How can an antibody grip a surface that mixes acidic side chains, small nonpolar patches and exposed backbone? Charges need partners, and polar groups that give up water need hydrogen bonds in return. That is the problem posed by this site on a helix-turn-helix domain-containing protein from Vagococcus. All structures and binding effects described here are computed, and none is measured.

Target: MFELENDFSWKIRQKRAKQMLTKEEASSCIGISRRTYSLVETGQLNKVTRTVYEKLVNWLLDDKEAI

Starting antibody Fv: VH: QVQLQESGPGLVKPSETLSLTCTVSGGSISSSNYQWGWIRQPPGKGLEWIGSIFYNGNAFYNPSLKSRVTISVDTSKNQFSLKMNSMTAADTAVYYCARAYTGVKIGGKLAPGFPIDYWGQGTLVTVSS VL: QSALTQPPSVSGAPGQRVAISCTGSSANIDLLKVVHWYQQLPRTAPKLLIYGNSNRPSGVPDRFSGSQSGTSASLVITGLQPEDEADYFCQSKYVSSSEIVFGTGTKVTVL

Residues are numbered sequentially along each chain, not by an antibody numbering scheme. The site spans the target's Lys18 to Gly31, partly helical, and its acidic tail, Asp62 to Ile67. Each candidate is compared with the template, the best design so far, beginning with the starting Fv.

## Candidate 1

What follows from heavy-chain p.Asn33Arg/p.Phe114Lys, in CDR-H1 and CDR-H3?

Prediction: It scores about level with the template, which stays. Arg33 turns a hydrogen bond with target Asp62 into a salt bridge, though near the like charge of target Lys64. Lys114 trades packing on target Leu21 and Glu25 for a salt bridge to Glu25, and heavy-chain Tyr55 loses its bond to target Ile30. Gains and losses may cancel.

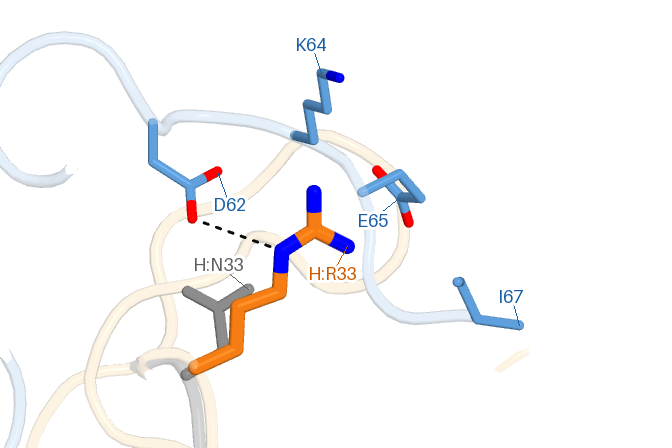
Heavy-chain p.Asn33Arg beside target Asp62, Lys64, Glu65 and Ile67, with the old side chain gray, the new one orange and target residues blue. In every panel, a dashed line is a polar contact in that particular model; some don't hold up in repeat predictions, and the text doesn't count them.

## Candidate 2

How does heavy-chain p.Pro112Val, in CDR-H3, compare?

Prediction: Essentially no change is expected, and the template stands. Valine packs against target Gln19 and Met20 just as proline does, suggesting that either compact nonpolar residue serves.

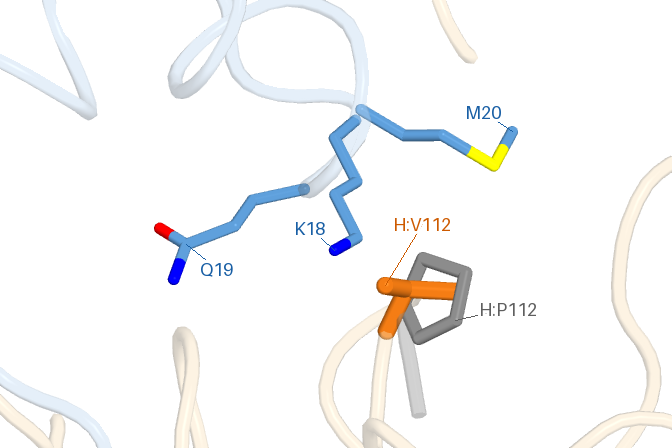
Heavy-chain p.Pro112Val with target Lys18, Gln19 and Met20.

## Candidate 3

What is the effect of heavy-chain p.Tyr55Gln/p.Phe60Gly/p.Gly108Leu, across CDR-H2 and CDR-H3?

Prediction: It is expected to be a weaker binder and is dropped. Gln55 bonds to the backbone of target Ser28 instead of Ile30, and Gly60 gives up the packing on target Glu24. Heavy-chain positions 107 and 108 both lose backbone hydrogen bonds to target Glu65, perhaps because leucine cannot adopt glycine's shape. Any of these losses could contribute.

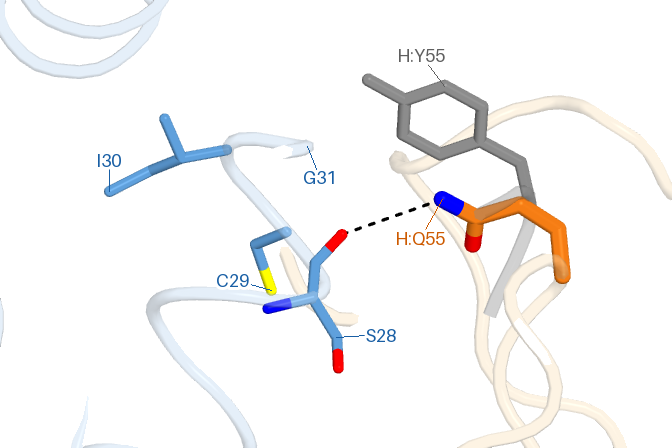
Heavy-chain p.Tyr55Gln with target Ser28, Cys29, Ile30 and Gly31.

## Candidate 4

How does heavy-chain p.Tyr101Ile, in CDR-H3, fare?

Prediction: It scores above the template and replaces it. Tyrosine rests on target Ala66, which isoleucine hardly reaches, but heavy-chain Tyr34 and Arg99 now hydrogen-bond to the backbone of target Ile67. Removing the ring plausibly lets the tail settle against these donors.

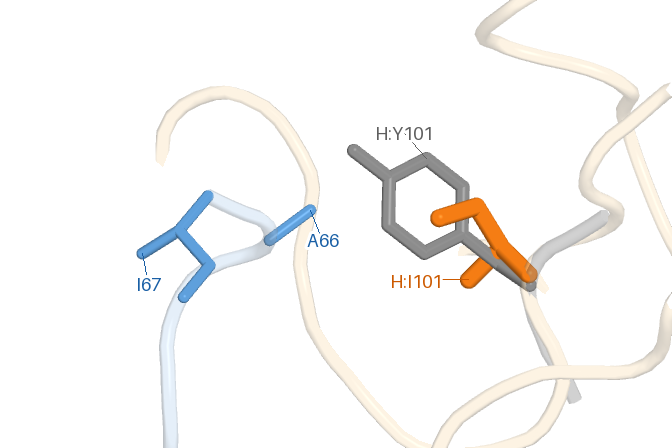
Heavy-chain p.Tyr101Ile with target Ala66 and Ile67.

## Candidate 5

What about heavy-chain p.Asn33Arg/p.Val104Ser, in CDR-H1 and CDR-H3?

Prediction: Expected to be a stronger binder, it becomes the template. Arg33 replaces the hydrogen bond to target Asp62 with a salt bridge and lies against target Lys64. Ser104 keeps valine's contact with target Ala66 but not those with Lys64 and Glu65. A cation suits this acidic tail, although neither edit is tested alone.

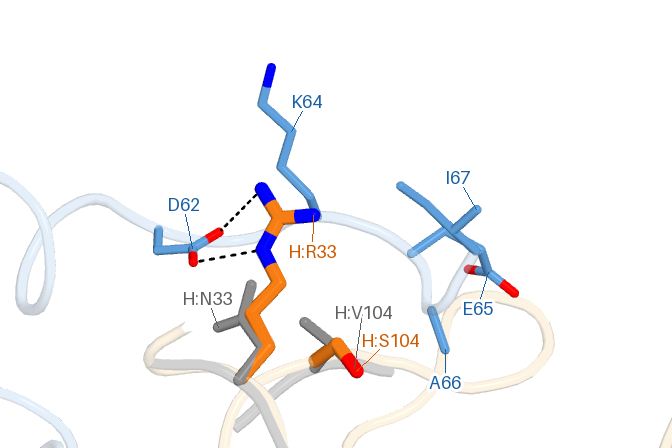
Heavy-chain p.Val104Ser/p.Asn33Arg with target Asp62, Lys64, Glu65, Ala66 and Ile67.

## Candidate 6

Where does heavy-chain p.Ile101Gly/p.Ser104Val/p.Lys105Arg, all in CDR-H3, land?

Prediction: It scores above the template, and all three edits carry forward. Gly101 makes no lasting contact, while the restored Val104 sits on target Ala66. Arg105 retains lysine's salt bridge to target Asp63 and backbone bond to Ala66, but loses the one to Lys64. Heavy-chain Arg33 gains a bond to the target's Glu65 backbone, and heavy-chain Tyr55 adds packing on target Ile30 and Gly31. The benefit may come from this overall fit.

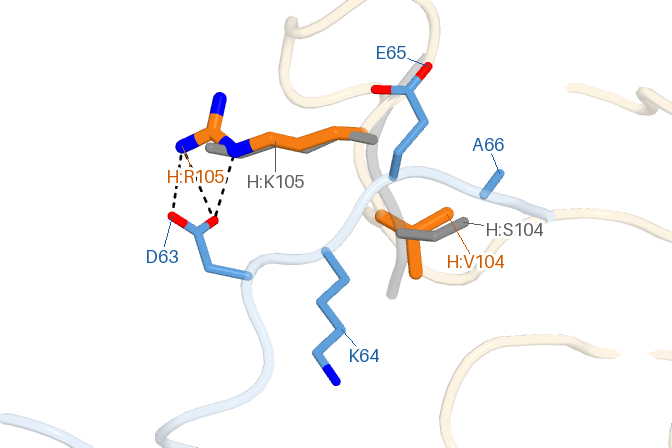
Heavy-chain p.Lys105Arg/p.Ser104Val with target Asp63, Lys64, Glu65 and Ala66.

## Candidate 7

What happens with heavy-chain p.Arg33Lys and light-chain p.Ser98Gly, in CDR-H1 and CDR-L3?

Prediction: The candidate scores far below the template, which stays. Lys33 still touches target Lys64 but loses arginine's salt bridge to Asp62 and backbone bonds to Lys64 and Glu65. Lysine keeps the charge but lacks the guanidinium group's spread of donors. Gly98 also forfeits serine's hydrogen bond to target Glu25, so both edits may cost.

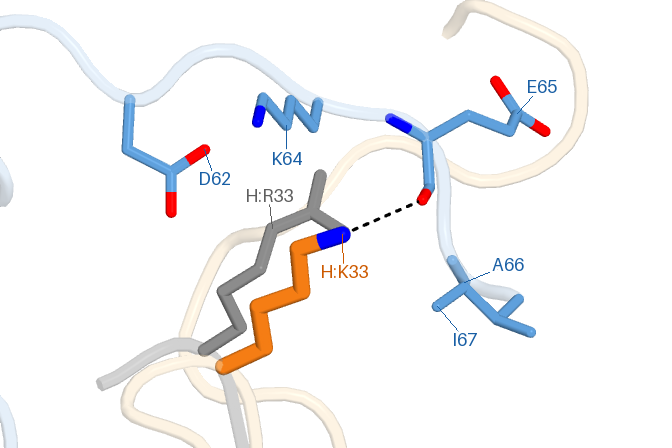
Heavy-chain p.Arg33Lys with target Asp62, Lys64, Glu65, Ala66 and Ile67.

## Candidate 8

How does heavy-chain p.Tyr55Ser/p.Ile106Lys, in CDR-H2 and CDR-H3, perform?

Prediction: A much weaker binder is expected, so neither edit is kept. Serine appears too short to reproduce tyrosine's bond to target Ile30 or its packing on Ile30 and Gly31. Lys106 finds no steady partner where isoleucine grazes target Glu65 and Ala66. The pose shifts, and both bonds to target Ile67 disappear.

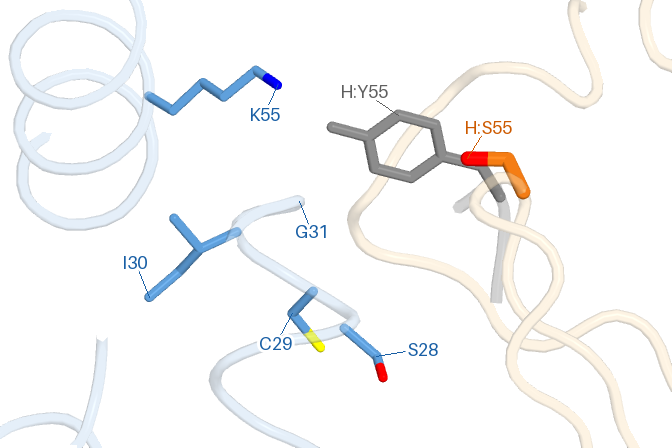
Heavy-chain p.Tyr55Ser with target Ser28, Cys29, Ile30, Gly31 and Lys55.

## Candidate 9

What does heavy-chain p.Phe60Met/p.Thr102Val do in CDR-H2 and CDR-H3?

Prediction: It scores below the template and is set aside. Met60 extends phenylalanine's packing from target Glu24 to Glu25, and Val102 presses on target Leu21 and Cys29, which threonine only brushes. These added contacts do not explain the decline.

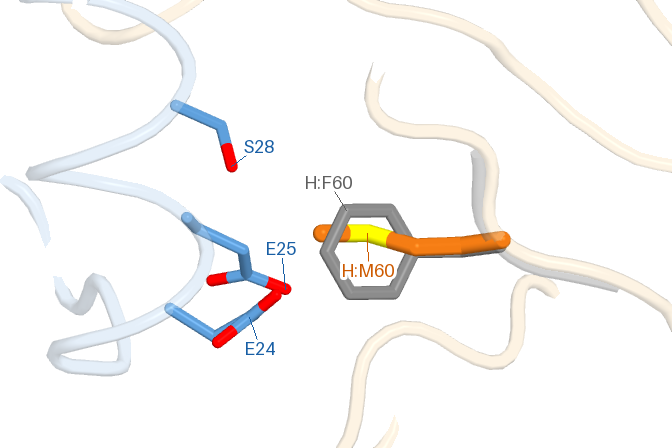
Heavy-chain p.Phe60Met with target Glu24, Glu25 and Ser28.

## Candidate 10

What comes of heavy-chain p.Tyr55Phe/p.Arg99Gly/p.Pro112Leu, across CDR-H2 and CDR-H3?

Prediction: Scoring far below the template, it is dropped. No reliable binding arrangement emerges, so its contacts are unknown. The edits remove the hydroxyl and guanidinium groups from residues that bond to the backbone of target Ile30 and Ile67, and add bulk beside target Gln19 and Met20. Their separate costs cannot be told apart.

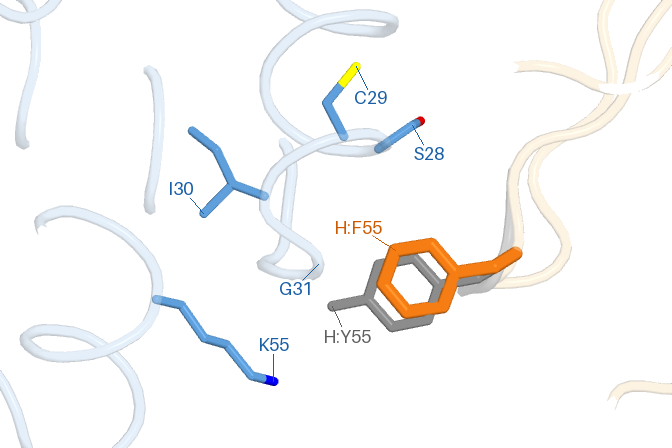
Heavy-chain p.Tyr55Phe with target Ser28, Cys29, Ile30, Gly31 and Lys55.

## Candidate 11

How do heavy-chain p.Gly103Thr/p.Arg105Asn and light-chain p.Val95Phe, in CDR-H3 and CDR-L3, compare?

Prediction: This is expected to be a much weaker binder, and the template holds. Neutral Asn105 loses the salt bridge to target Asp63 and the backbone bond to Ala66, and the bonds to target Ile67 also go. Thr103 skims target Glu65 where glycine skims Gln19. Phe95 packs more fully than valine on target Met20, apparently too little to offset a loosened tail.

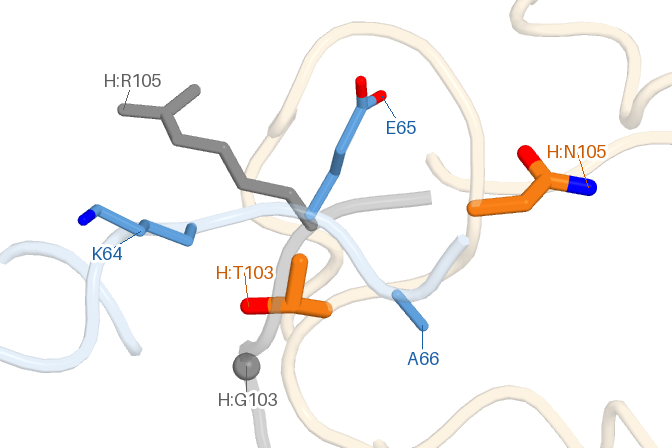
Heavy-chain p.Arg105Asn/p.Gly103Thr with target Lys64, Glu65 and Ala66, the old binder laid onto the new pose.

## Candidate 12

What results from heavy-chain p.Arg33Asn/p.Tyr34Gln/p.Arg105Lys, in CDR-H1 and CDR-H3?

Prediction: It scores far below the template, which remains. Asn33 hydrogen-bonds to target Trp59 and Asp62, and Lys105 lies against target Asp63 and Glu65, but both salt bridges are gone. Gln34 loses tyrosine's bond to target Ile67. Lys105 does reach target Asp63 in earlier templates, so its surroundings probably matter.

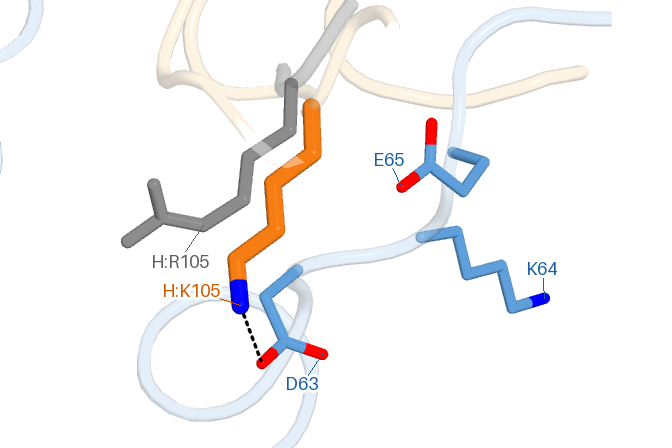
Heavy-chain p.Arg105Lys with target Asp63, Lys64 and Glu65.

## Candidate 13

How does heavy-chain p.Phe60Tyr/p.Arg99Tyr, in CDR-H2 and CDR-H3, fare?

Prediction: The template stays, as this is expected to be a far weaker binder. Tyr60 exchanges packing on target Glu24 for a hydrogen bond to Ser28. Tyr99 scarcely reaches target Ile67 and loses arginine's backbone bond. A cation may suit this acidic end of the target better, though the two edits are not separated.

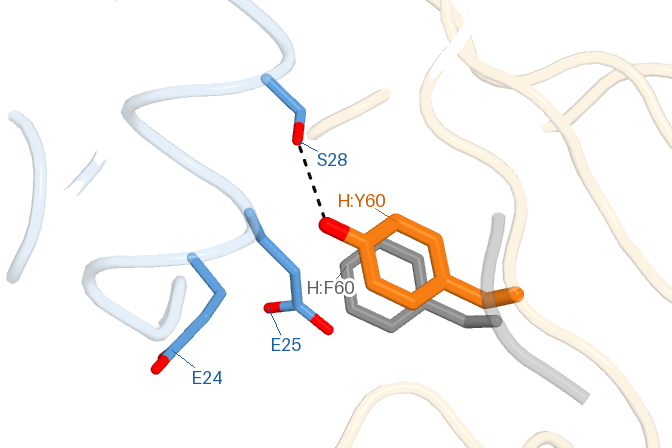
Heavy-chain p.Phe60Tyr with target Glu24, Glu25 and Ser28.

## Candidate 14

What about heavy-chain p.Ser32Asn/p.Tyr34Arg/p.Tyr55Asn, in CDR-H1 and CDR-H2?

Prediction: It scores well below the template, by a large margin, and is dropped. Asn32 largely loses serine's contact with target Cys29, Arg34 rests on target Ala66 instead of bonding to Ile67, and Asn55 lets go of target Ile30 and Gly31. Positive charge near the tail seems insufficient without the right geometry.

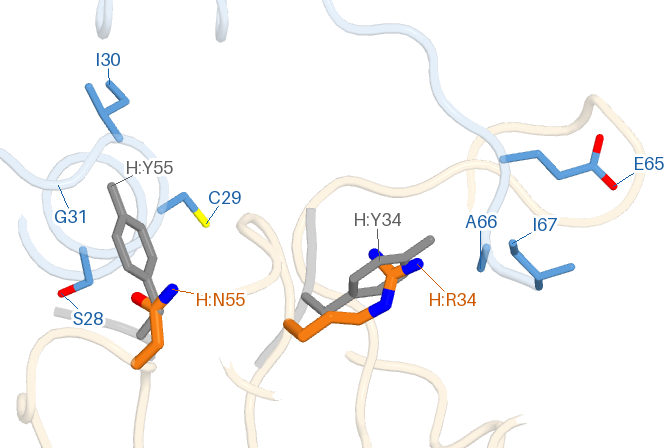
Heavy-chain p.Tyr55Asn/p.Tyr34Arg with target Ser28, Cys29, Ile30, Gly31, Glu65, Ala66 and Ile67.

## Candidate 15

What is the effect of heavy-chain p.Val104Leu/p.Phe114Lys, both in CDR-H3?

Prediction: A much weaker binder is expected, leaving the template in place. Leu104 packs on target Ala66 as valine does. Lys114 again swaps packing on target Leu21 and Glu25 for a salt bridge, and heavy-chain Tyr55 again loses its hold on target Ile30. The echo of candidate 1 suggests that Phe114 helps seat the target's helix, although leucine's bulk may also matter.

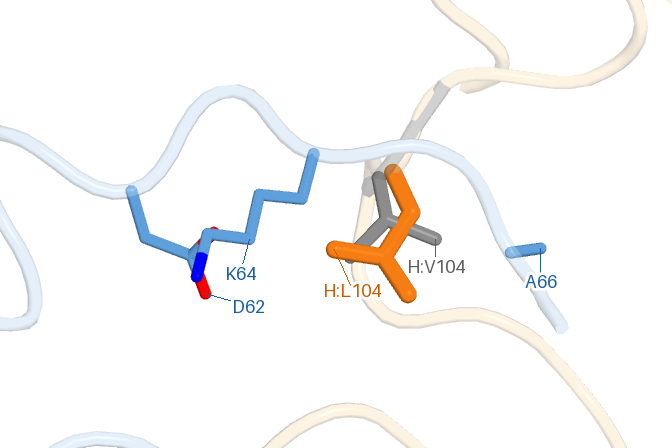
Heavy-chain p.Val104Leu with target Asp62, Lys64 and Ala66.

## The final design

Candidate 6 is the best overall, differing from the start by heavy-chain p.Asn33Arg/p.Tyr101Gly/p.Lys105Arg. It scores far above the starting Fv, with a confidently predicted interface.

Final sequence: VH: QVQLQESGPGLVKPSETLSLTCTVSGGSISSSRYQWGWIRQPPGKGLEWIGSIFYNGNAFYNPSLKSRVTISVDTSKNQFSLKMNSMTAADTAVYYCARAGTGVRIGGKLAPGFPIDYWGQGTLVTVSS VL: QSALTQPPSVSGAPGQRVAISCTGSSANIDLLKVVHWYQQLPRTAPKLLIYGNSNRPSGVPDRFSGSQSGTSASLVITGLQPEDEADYFCQSKYVSSSEIVFGTGTKVTVL

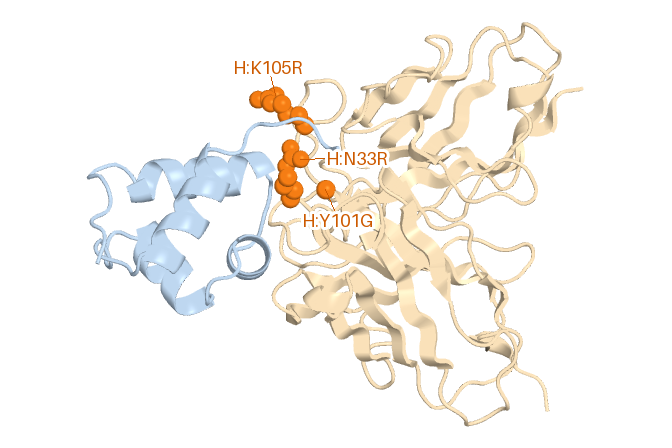
The final complex, with the target pale blue, the binder pale orange and side chains that differ from the start as orange spheres.

At the target's tail, the predictions favor heavy-chain Arg33 and Arg105 paired with target Asp62 and Asp63, and heavy-chain Tyr34 and Arg99 bonding to the target's Ile67 backbone. They also favor something smaller than tyrosine at heavy-chain 101, a compact side chain at 104, and glycines at 107 and 108 beside target Glu65.

Along the target's helix and neighboring loop, they favor heavy-chain aromatics: Tyr55 on target Ile30 and Gly31, Phe60 on target Glu24, and Phe114 on target Leu21 and Glu25. Heavy-chain Phe54, never edited, also packs here. Light-chain Lys93 and Ser98 supply polar partners for target Glu25, and proline or valine suits heavy-chain 112.

The predictions discourage shortening heavy-chain Tyr55, removing the arginines that hold the tail, or trading heavy-chain Phe114's packing for another charge. Most of these preferences come from combined edits, so they are firmer as a pattern than for any single residue.